# Fitting a nanobody to a response regulator

The target is a two-component system response regulator from Actinomycetes, possibly just one domain of it.

Target sequence: MIRVLLADDEAMIRAGVAAILSADDDIEVVSEAGDGREAVEQARRTRPDVALVDIRMPRLGGLAAVEEIRGLLPGTGVIMLTTLRRGRLHRARPRR

Starting nanobody: EVQLVESGGGLVQAGGSLRLSCVASGIILSDYLTAWYRQPPGNERDWVATIWGDLTAYADSVKGRFTVSRDNAKNTLYLQMNSLEPEDTATYYCWDLADRIWGQGTLVTVSS

Computed backbone of the complex, before any changes:
């Protein structure tokens, strides 16, 4: 089970992405965030295997959020949402 | 330049069927998450259906009535809409995650 944080500032986009991720039996969306600050907070709280982050989010922007998550949670893979393809989540997942 | 062009909308009676098409250029749809959204008159845009590889997902309001599919050879996304209801009246938009762009939309009007 790959535990995923989904971070995107548009709720209707997040709904569609979360729904399709959850259709994969190996994926669980454990938290969602609407801006970069919330993304860091949710990552710390839920300690996901992968964070899918939209680079264009407001408030601590997506790039800054990625850098903070990587610093705080070195075991969490971080993927830019726009680069998401089937199979990428497995490659980003930490071994352990 | 990435472009998405929707077509196939029109006027249909309740209970009828339509198939919408979205032809893409500038991207290969099979590589990415792509979706249908709709905007009812006077309302915000809502998610309808998503396809990602061989996975599909649907909003509860359309489950069992709508089917999303893709023809990779034609680089075209489809939405088969059956058992249409007046509440399905909306402009339907094709959307692609990689570029986060929308098509121009195709209007579906369902009359009672």
């Amino acid at each position: 089970m790959i535990r995923v944080l989904l971070a995107d500032d548009e709720a209707m986009i997040r709904a569609g992405v979360a729904a399709i991720l959850s259709a994969d039996d190996d994926i669980e969306v454990v938290s969602e965030a609407g801006d970069g600050r919330e993304a860091v907070e949710q990552a710390r709280r839920t300690r996901p295997d992968v964070a899918l982050v939209d680079i264009r989010m407001p408030r601590l922007g997506g790039l800054a959020a990625v850098e903070e998550i990587r610093g705080l949670l070195p075991g969490t893979g971080v993927i830019m949402l726009t680069t998401l393809r089937r199979g990428r989540l497995h490659r980003a997942r930490p071994r352990r | 330049e990435v472009q998405l062009v929707e077509s196939g909308g029109g006027l249909v009676q309740a209970g009828g069927s339509l198939r919408l098409s979205c032809v893409a250029s500038g991207i290969i749809l099979s590589d990415y998450l792509t979706a249908w959204y709709r905007q009812p008159p006077g309302n915000e845009r809502d998610w309808v259906a998503t396809i990602w590889g061989d996975l599909t997902a649907y909003a509860d309001s359309v489950k069992g009535r709508f089917t999303v599919s893709r023809d990779n050879a034609k680089n075209t996304l489809y939405l088969q809409m059956n058992s249409l209801e007046p509440e399905d009246t909306a402009t339907y938009y094709c959307w692609d995650l990689a570029d986060r762009i929308w098509g121009q939309g195709t209007l579906v009007t369902v009359s009672s």

The site includes a largely hydrophobic target helix running from Met12 to Ala23. Beside it lie the target's Leu81 to Arg86 stretch and a charged cluster of Asp8, Glu10, Asp54 and Arg56.

All structures and binding effects here are computed, and none comes from an experiment. Numbering is sequential along each chain and follows no antibody scheme. Every mutation is in the nanobody, and each design is built on and compared with the reference, the best design so far.

## CDR3 and the charged cluster

Problem: In CDR3, Arg100 forms salt bridges with target Asp8, Glu10 and Asp54 and rests against Thr82. What does R100W do?

Solution: The modelled interaction gets stronger, and this design becomes the reference. Tryptophan gives up the salt bridges but lies against target Asp8, Ile13, Asp54, Arg56, Leu81 and Thr82. Covering this mixed surface with a broad ring is probably worth more than pairing its charges.

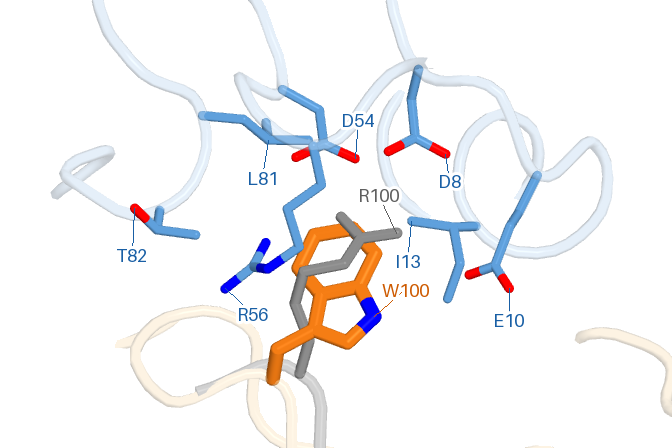
R100W, with the old side chain gray, the new one orange, and target residues including Asp8, Ile13 and Asp54 blue. Dashes in these pictures mark polar contacts in a single prediction; the text counts only contacts that most of the models share.

## CDR2, CDR1 and the surface from the helix to the arginines

Problem: The binder's Trp52 touches target Ile20, Leu21 and Leu84 through Arg86. Its Asp54 pairs with target Arg86, and its Leu97 meets target Leu81 and Leu84. How do W52V, D54G and L97F fare together?

Solution: Predicted binding is far weaker, and the nanobody cannot be placed reliably. Lost packing and a lost charge pair are plausible causes, but the mutations cannot be separated.

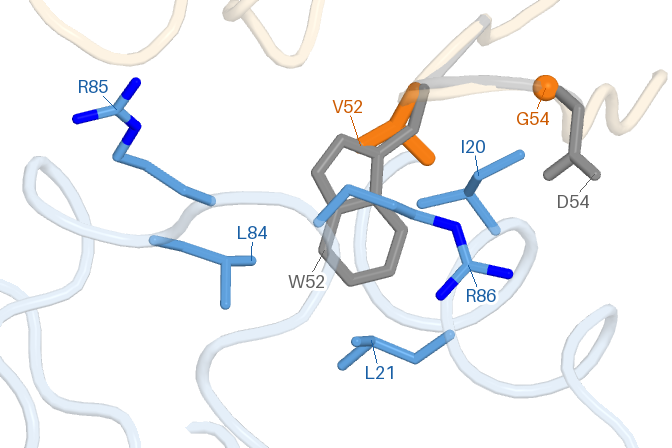
W52V and D54G laid onto the reference pose, with target Ile20, Leu84 and Arg86.

Problem: Thr50 in CDR2 sits against target Ile20. What happens with T50L?

Solution: The modelled interaction gets much weaker. Leucine keeps target Ile20 and also reaches Gly16, so missing contacts are no explanation. The space against the helix may be too tight for it.

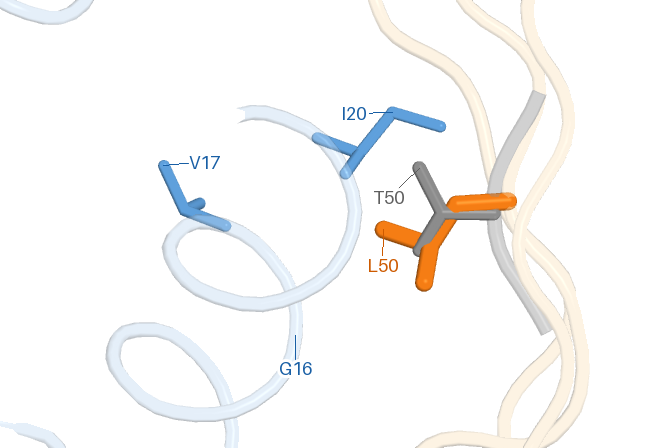
T50L beside target Gly16, Val17 and Ile20.

Problem: Tyr32 in CDR1 has no lasting contact, while Trp52 in CDR2 spans target Ile20, Leu21 and Leu84 through Arg86. What comes of Y32S with W52M?

Solution: The pair is predicted to strengthen binding and joins the reference. Ser32 grazes target Arg85, Met52 keeps all the old partners except target Leu21, and binder Leu97 gains target Thr82. Slimmer side chains may let the loops settle better, though neither mutation can be credited alone.

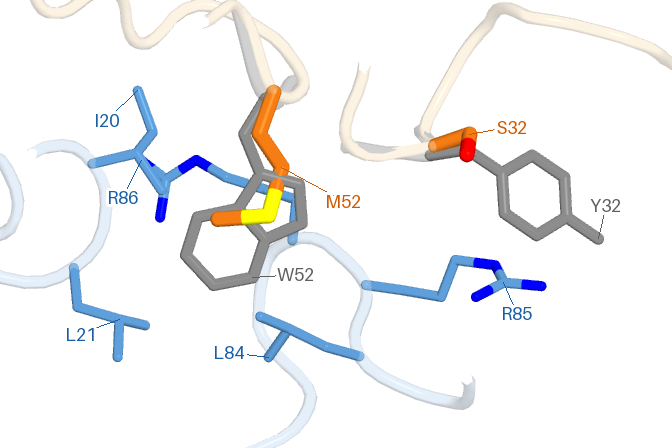
W52M and Y32S with target Ile20, Leu84, Arg85 and Arg86.

Problem: Binder Ser32 only brushes target Arg85, and Ala98 in CDR3 lightly touches target Thr82 and Arg85. What is the effect of S32T plus A98Y?

Solution: Modelled binding weakens sharply, leaving no dependable pose. One possibility is that this edge lacks room for the added bulk.

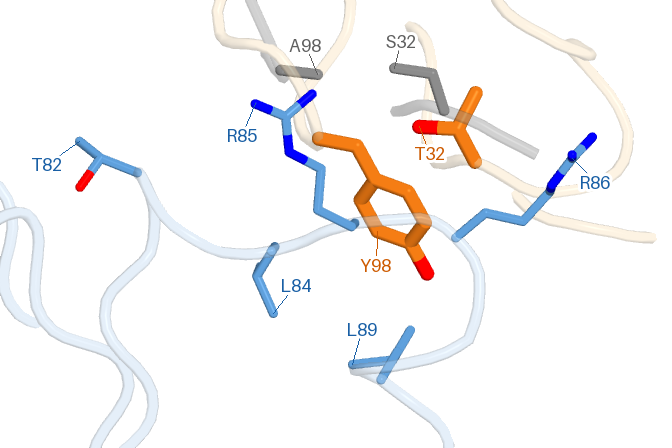
A98Y and S32T near target Thr82, Leu84 and Arg85.

## The CDR2 and CDR3 flanks

Problem: In CDR2, Leu55 touches target Ile20, Ala23 and Arg86. In CDR3, Trp100 now covers target Ile13, Asp54, Arg56, Leu81 and Thr82. What do L55N and W100N do?

Solution: They are predicted to weaken binding greatly. Asn55 keeps only target Ile20, and Asn100 only target Arg56. Target Arg86 leaves binder Met52 and Asp54 for a salt bridge with binder Asp31, and binder Leu97 loses target Thr82. The small polar side chains probably leave too much surface uncovered.

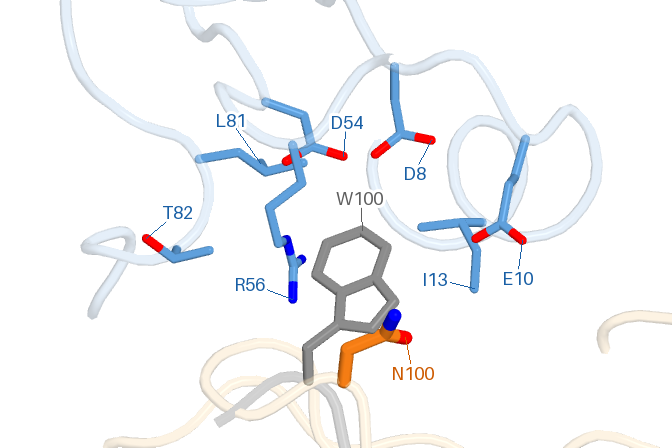
W100N with target Ile13, Asp54, Arg56 and Leu81.

Problem: Binder Thr50 and Leu55 both meet target Ile20, while binder Leu97 lies on target Leu81, Thr82 and Leu84. How does a design with T50E, L55N and L97Y do?

Solution: Its computed interaction is much weaker, and its placement is uncertain. All three mutations add polarity at largely nonpolar contacts, where shedding water would likely be costly.

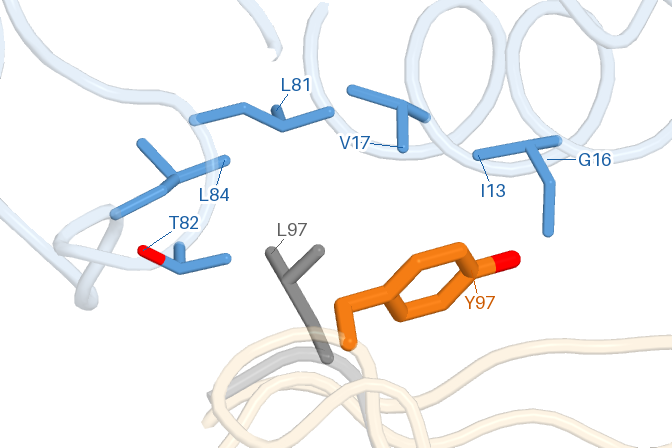
L97Y laid onto the reference pose, with target Leu81, Thr82 and Leu84.

Problem: Binder Leu55 touches target Ile20, Ala23 and Arg86, and Trp95 in CDR3 leans on target Ile13. What follows from L55R and W95D?

Solution: Predicted binding becomes far weaker, with no trustworthy pose. The arginine might repel target Arg86, and the aspartate would put a charge against a hydrophobic side chain.

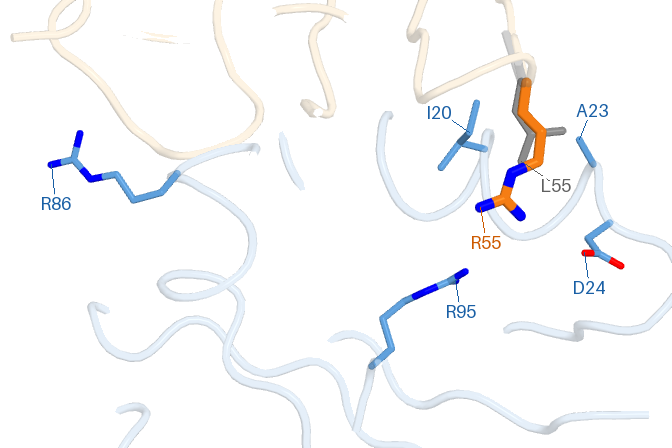
L55R with target Ile20, Ala23, Asp24 and Arg86.

Problem: Binder Met52 spans target Ile20 and Leu84 through Arg86. Binder Leu97 and Trp100 share target Leu81 and Thr82. What about M52F, L97I and W100R?

Solution: The modelled interaction gets weaker. Phe52 keeps the same partners, Ile97 loses target Thr82, and Arg100 recovers its salt bridges but sits near the like charge of target Arg56. That repulsion and the loss of the tryptophan ring may contribute, consistent with R100W earlier.

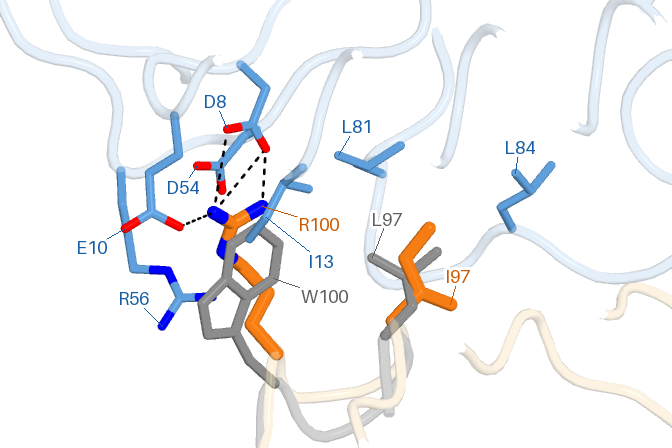
W100R and L97I with target Asp8, Glu10, Asp54, Arg56 and Leu81.

## The helix face and its borders

Problem: Leu33 in CDR1 only skims target Val17, Ile20 and Leu84. What does L33M do?

Solution: Predicted binding stays about the same, so the reference keeps leucine. Methionine sits more fully against target Val17 and Ile20, but the closer contact brings no clear benefit.

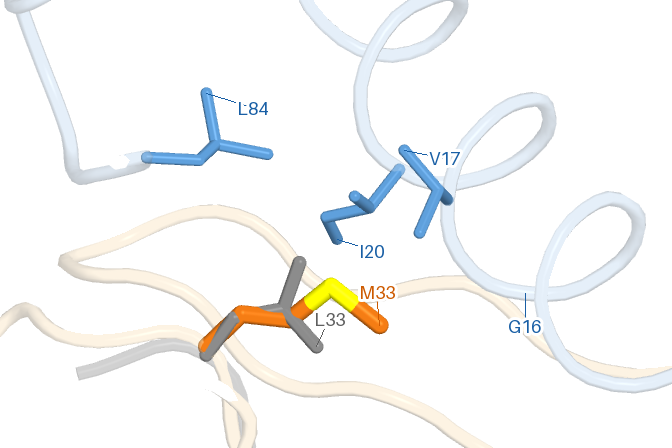
L33M with target Gly16, Val17, Ile20 and Leu84.

Problem: Binder Trp95 rests on target Ile13. How does W95F fare?

Solution: The modelled interaction is essentially unchanged, and the reference stands. Phenylalanine still meets target Ile13, suggesting that a smaller ring can do this job. Elsewhere, binder Leu33 gains target Val17 and binder Leu97 loses target Thr82.

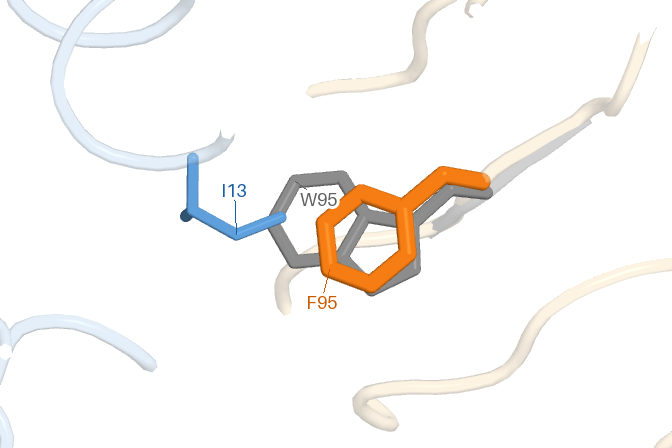
W95F beside target Ile13.

Problem: In CDR2, Ile51 just reaches target Ile20, while binder Leu55 contacts target Ile20, Ala23 and Arg86. What happens with I51V and L55K?

Solution: The pair is predicted to weaken binding. Val51 remains marginal, and both Lys55 and binder Met52 lose target Arg86. The new positive charge may push that arginine away.

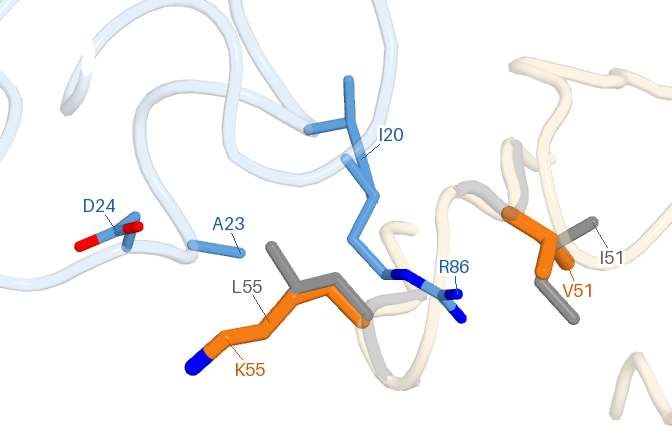
L55K and I51V with target Ile20, Ala23, Asp24 and Arg86.

Problem: Binder Trp100 covers target Ile13, Asp54, Arg56, Leu81 and Thr82. What is the effect of W100D?

Solution: Computed binding gets much weaker. Aspartate retains only target Arg56. It probably suffers both from lost packing and from bringing negative charge near target Asp8, Glu10 and Asp54.

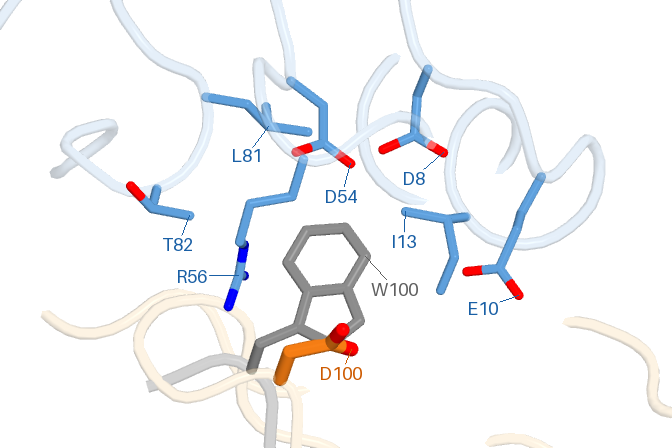
W100D with target Asp8, Glu10, Asp54 and Arg56.

Problem: Binder Leu33 skims target Val17, Ile20 and Leu84, binder Thr50 touches target Ile20, and Asp99 in CDR3 has no consistent partner. What do L33M, T50A and D99F do together?

Solution: The modelled interaction gets stronger, and all three enter the reference. Met33 lies along target Gly16, Val17 and Ile20, Ala50 keeps target Ile20, and binder Asp31 gains a backbone-to-backbone hydrogen bond with target Arg86. Since L33M alone changes little, alanine may be making room against the helix. Phe99 finds no steady partner, though an indirect role remains possible.

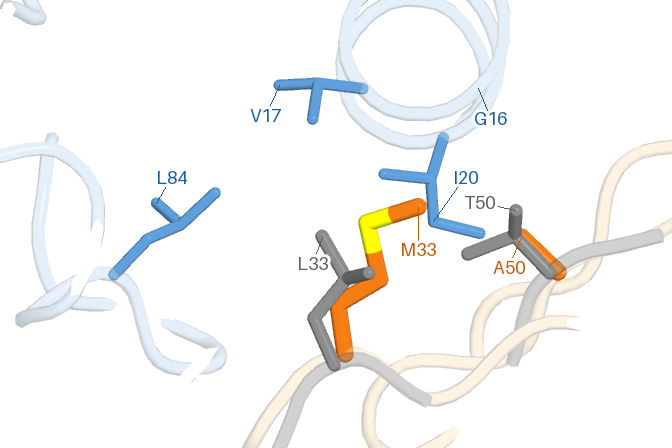
L33M and T50A with target Gly16, Val17 and Ile20.

Problem: Binder Met33 and Leu55 both lie on the helix around target Ile20, and binder Leu97 meets target Leu81, Thr82 and Leu84. What comes of M33E, L55F and L97F?

Solution: Predicted binding weakens greatly, and no reliable arrangement emerges. A buried glutamate or crowding by the new rings could be responsible.

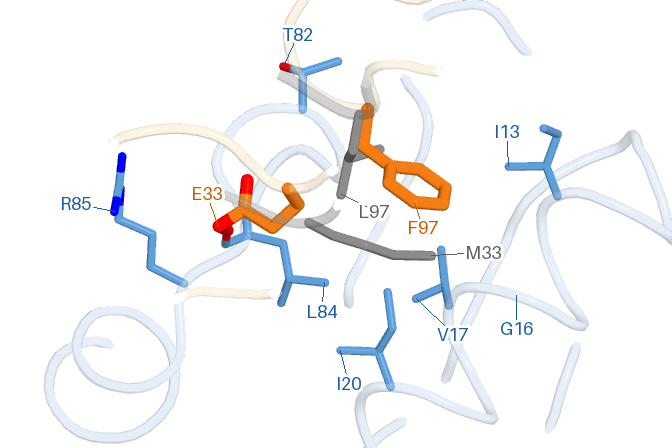
L97F and M33E with target Val17, Ile20, Thr82 and Leu84.

Problem: Binder Trp95 touches target Ile13, and binder Leu97 touches target Leu81, Thr82 and Leu84. How do W95Y and L97I fare?

Solution: The modelled interaction gets far weaker. Tyr95 keeps target Ile13, which binder Tyr37 now also meets, but Ile97 holds only target Leu81. Binder Trp100 loses target Ile13 and Leu81, and binder Asp31 loses its backbone hydrogen bond. These seemingly conservative mutations may shift how the whole nanobody sits.

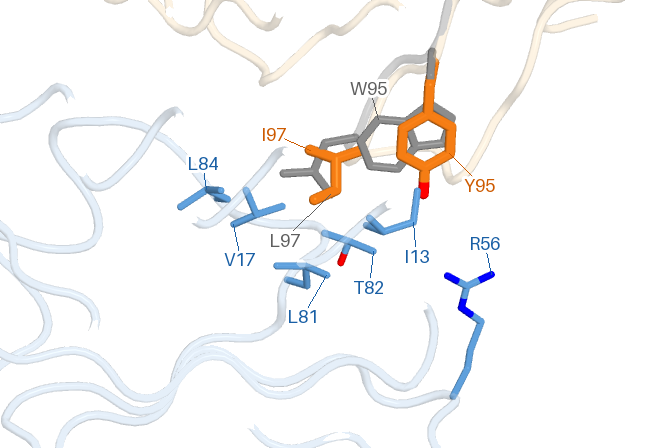
L97I and W95Y with target Ile13, Leu81, Thr82 and Leu84.

## The whole interface

The best design carries Y32S, L33M, T50A, W52M, D99F and R100W. Its predicted binding is far stronger than the starting design's, and its interface is modelled with confidence.

Final sequence: EVQLVESGGGLVQAGGSLRLSCVASGIILSDSMTAWYRQPPGNERDWVAAIMGDLTAYADSVKGRFTVSRDNAKNTLYLQMNSLEPEDTATYYCWDLAFWIWGQGTLVTVSS

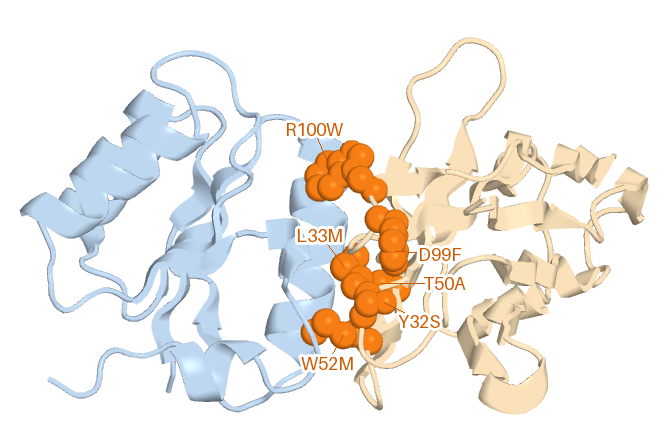
The final complex, with the target pale blue, the binder pale orange and the mutated side chains as orange spheres.

The predictions favor a broad, mostly hydrophobic binding face. Framework residues Tyr37, Arg45, Trp47 and Trp102 cover the target helix from Met12 to Ala19, though none is varied here.

The clearest preferences come from single mutations. Binder position 100 favors tryptophan over arginine and strongly over aspartate. Position 50 appears to need a small side chain, such as alanine or threonine. Position 95 accepts tryptophan or phenylalanine, and position 33 leucine or methionine.

Combined mutations give softer evidence. They favor serine at binder position 32, methionine at 52 and leucine at both 55 and 97, with binder Asp54 kept opposite target Arg86. The predictions argue against extra bulk at 50 or 98, positive charge at 55, short polar side chains at 100, and acidic residues facing the hydrophobic helix.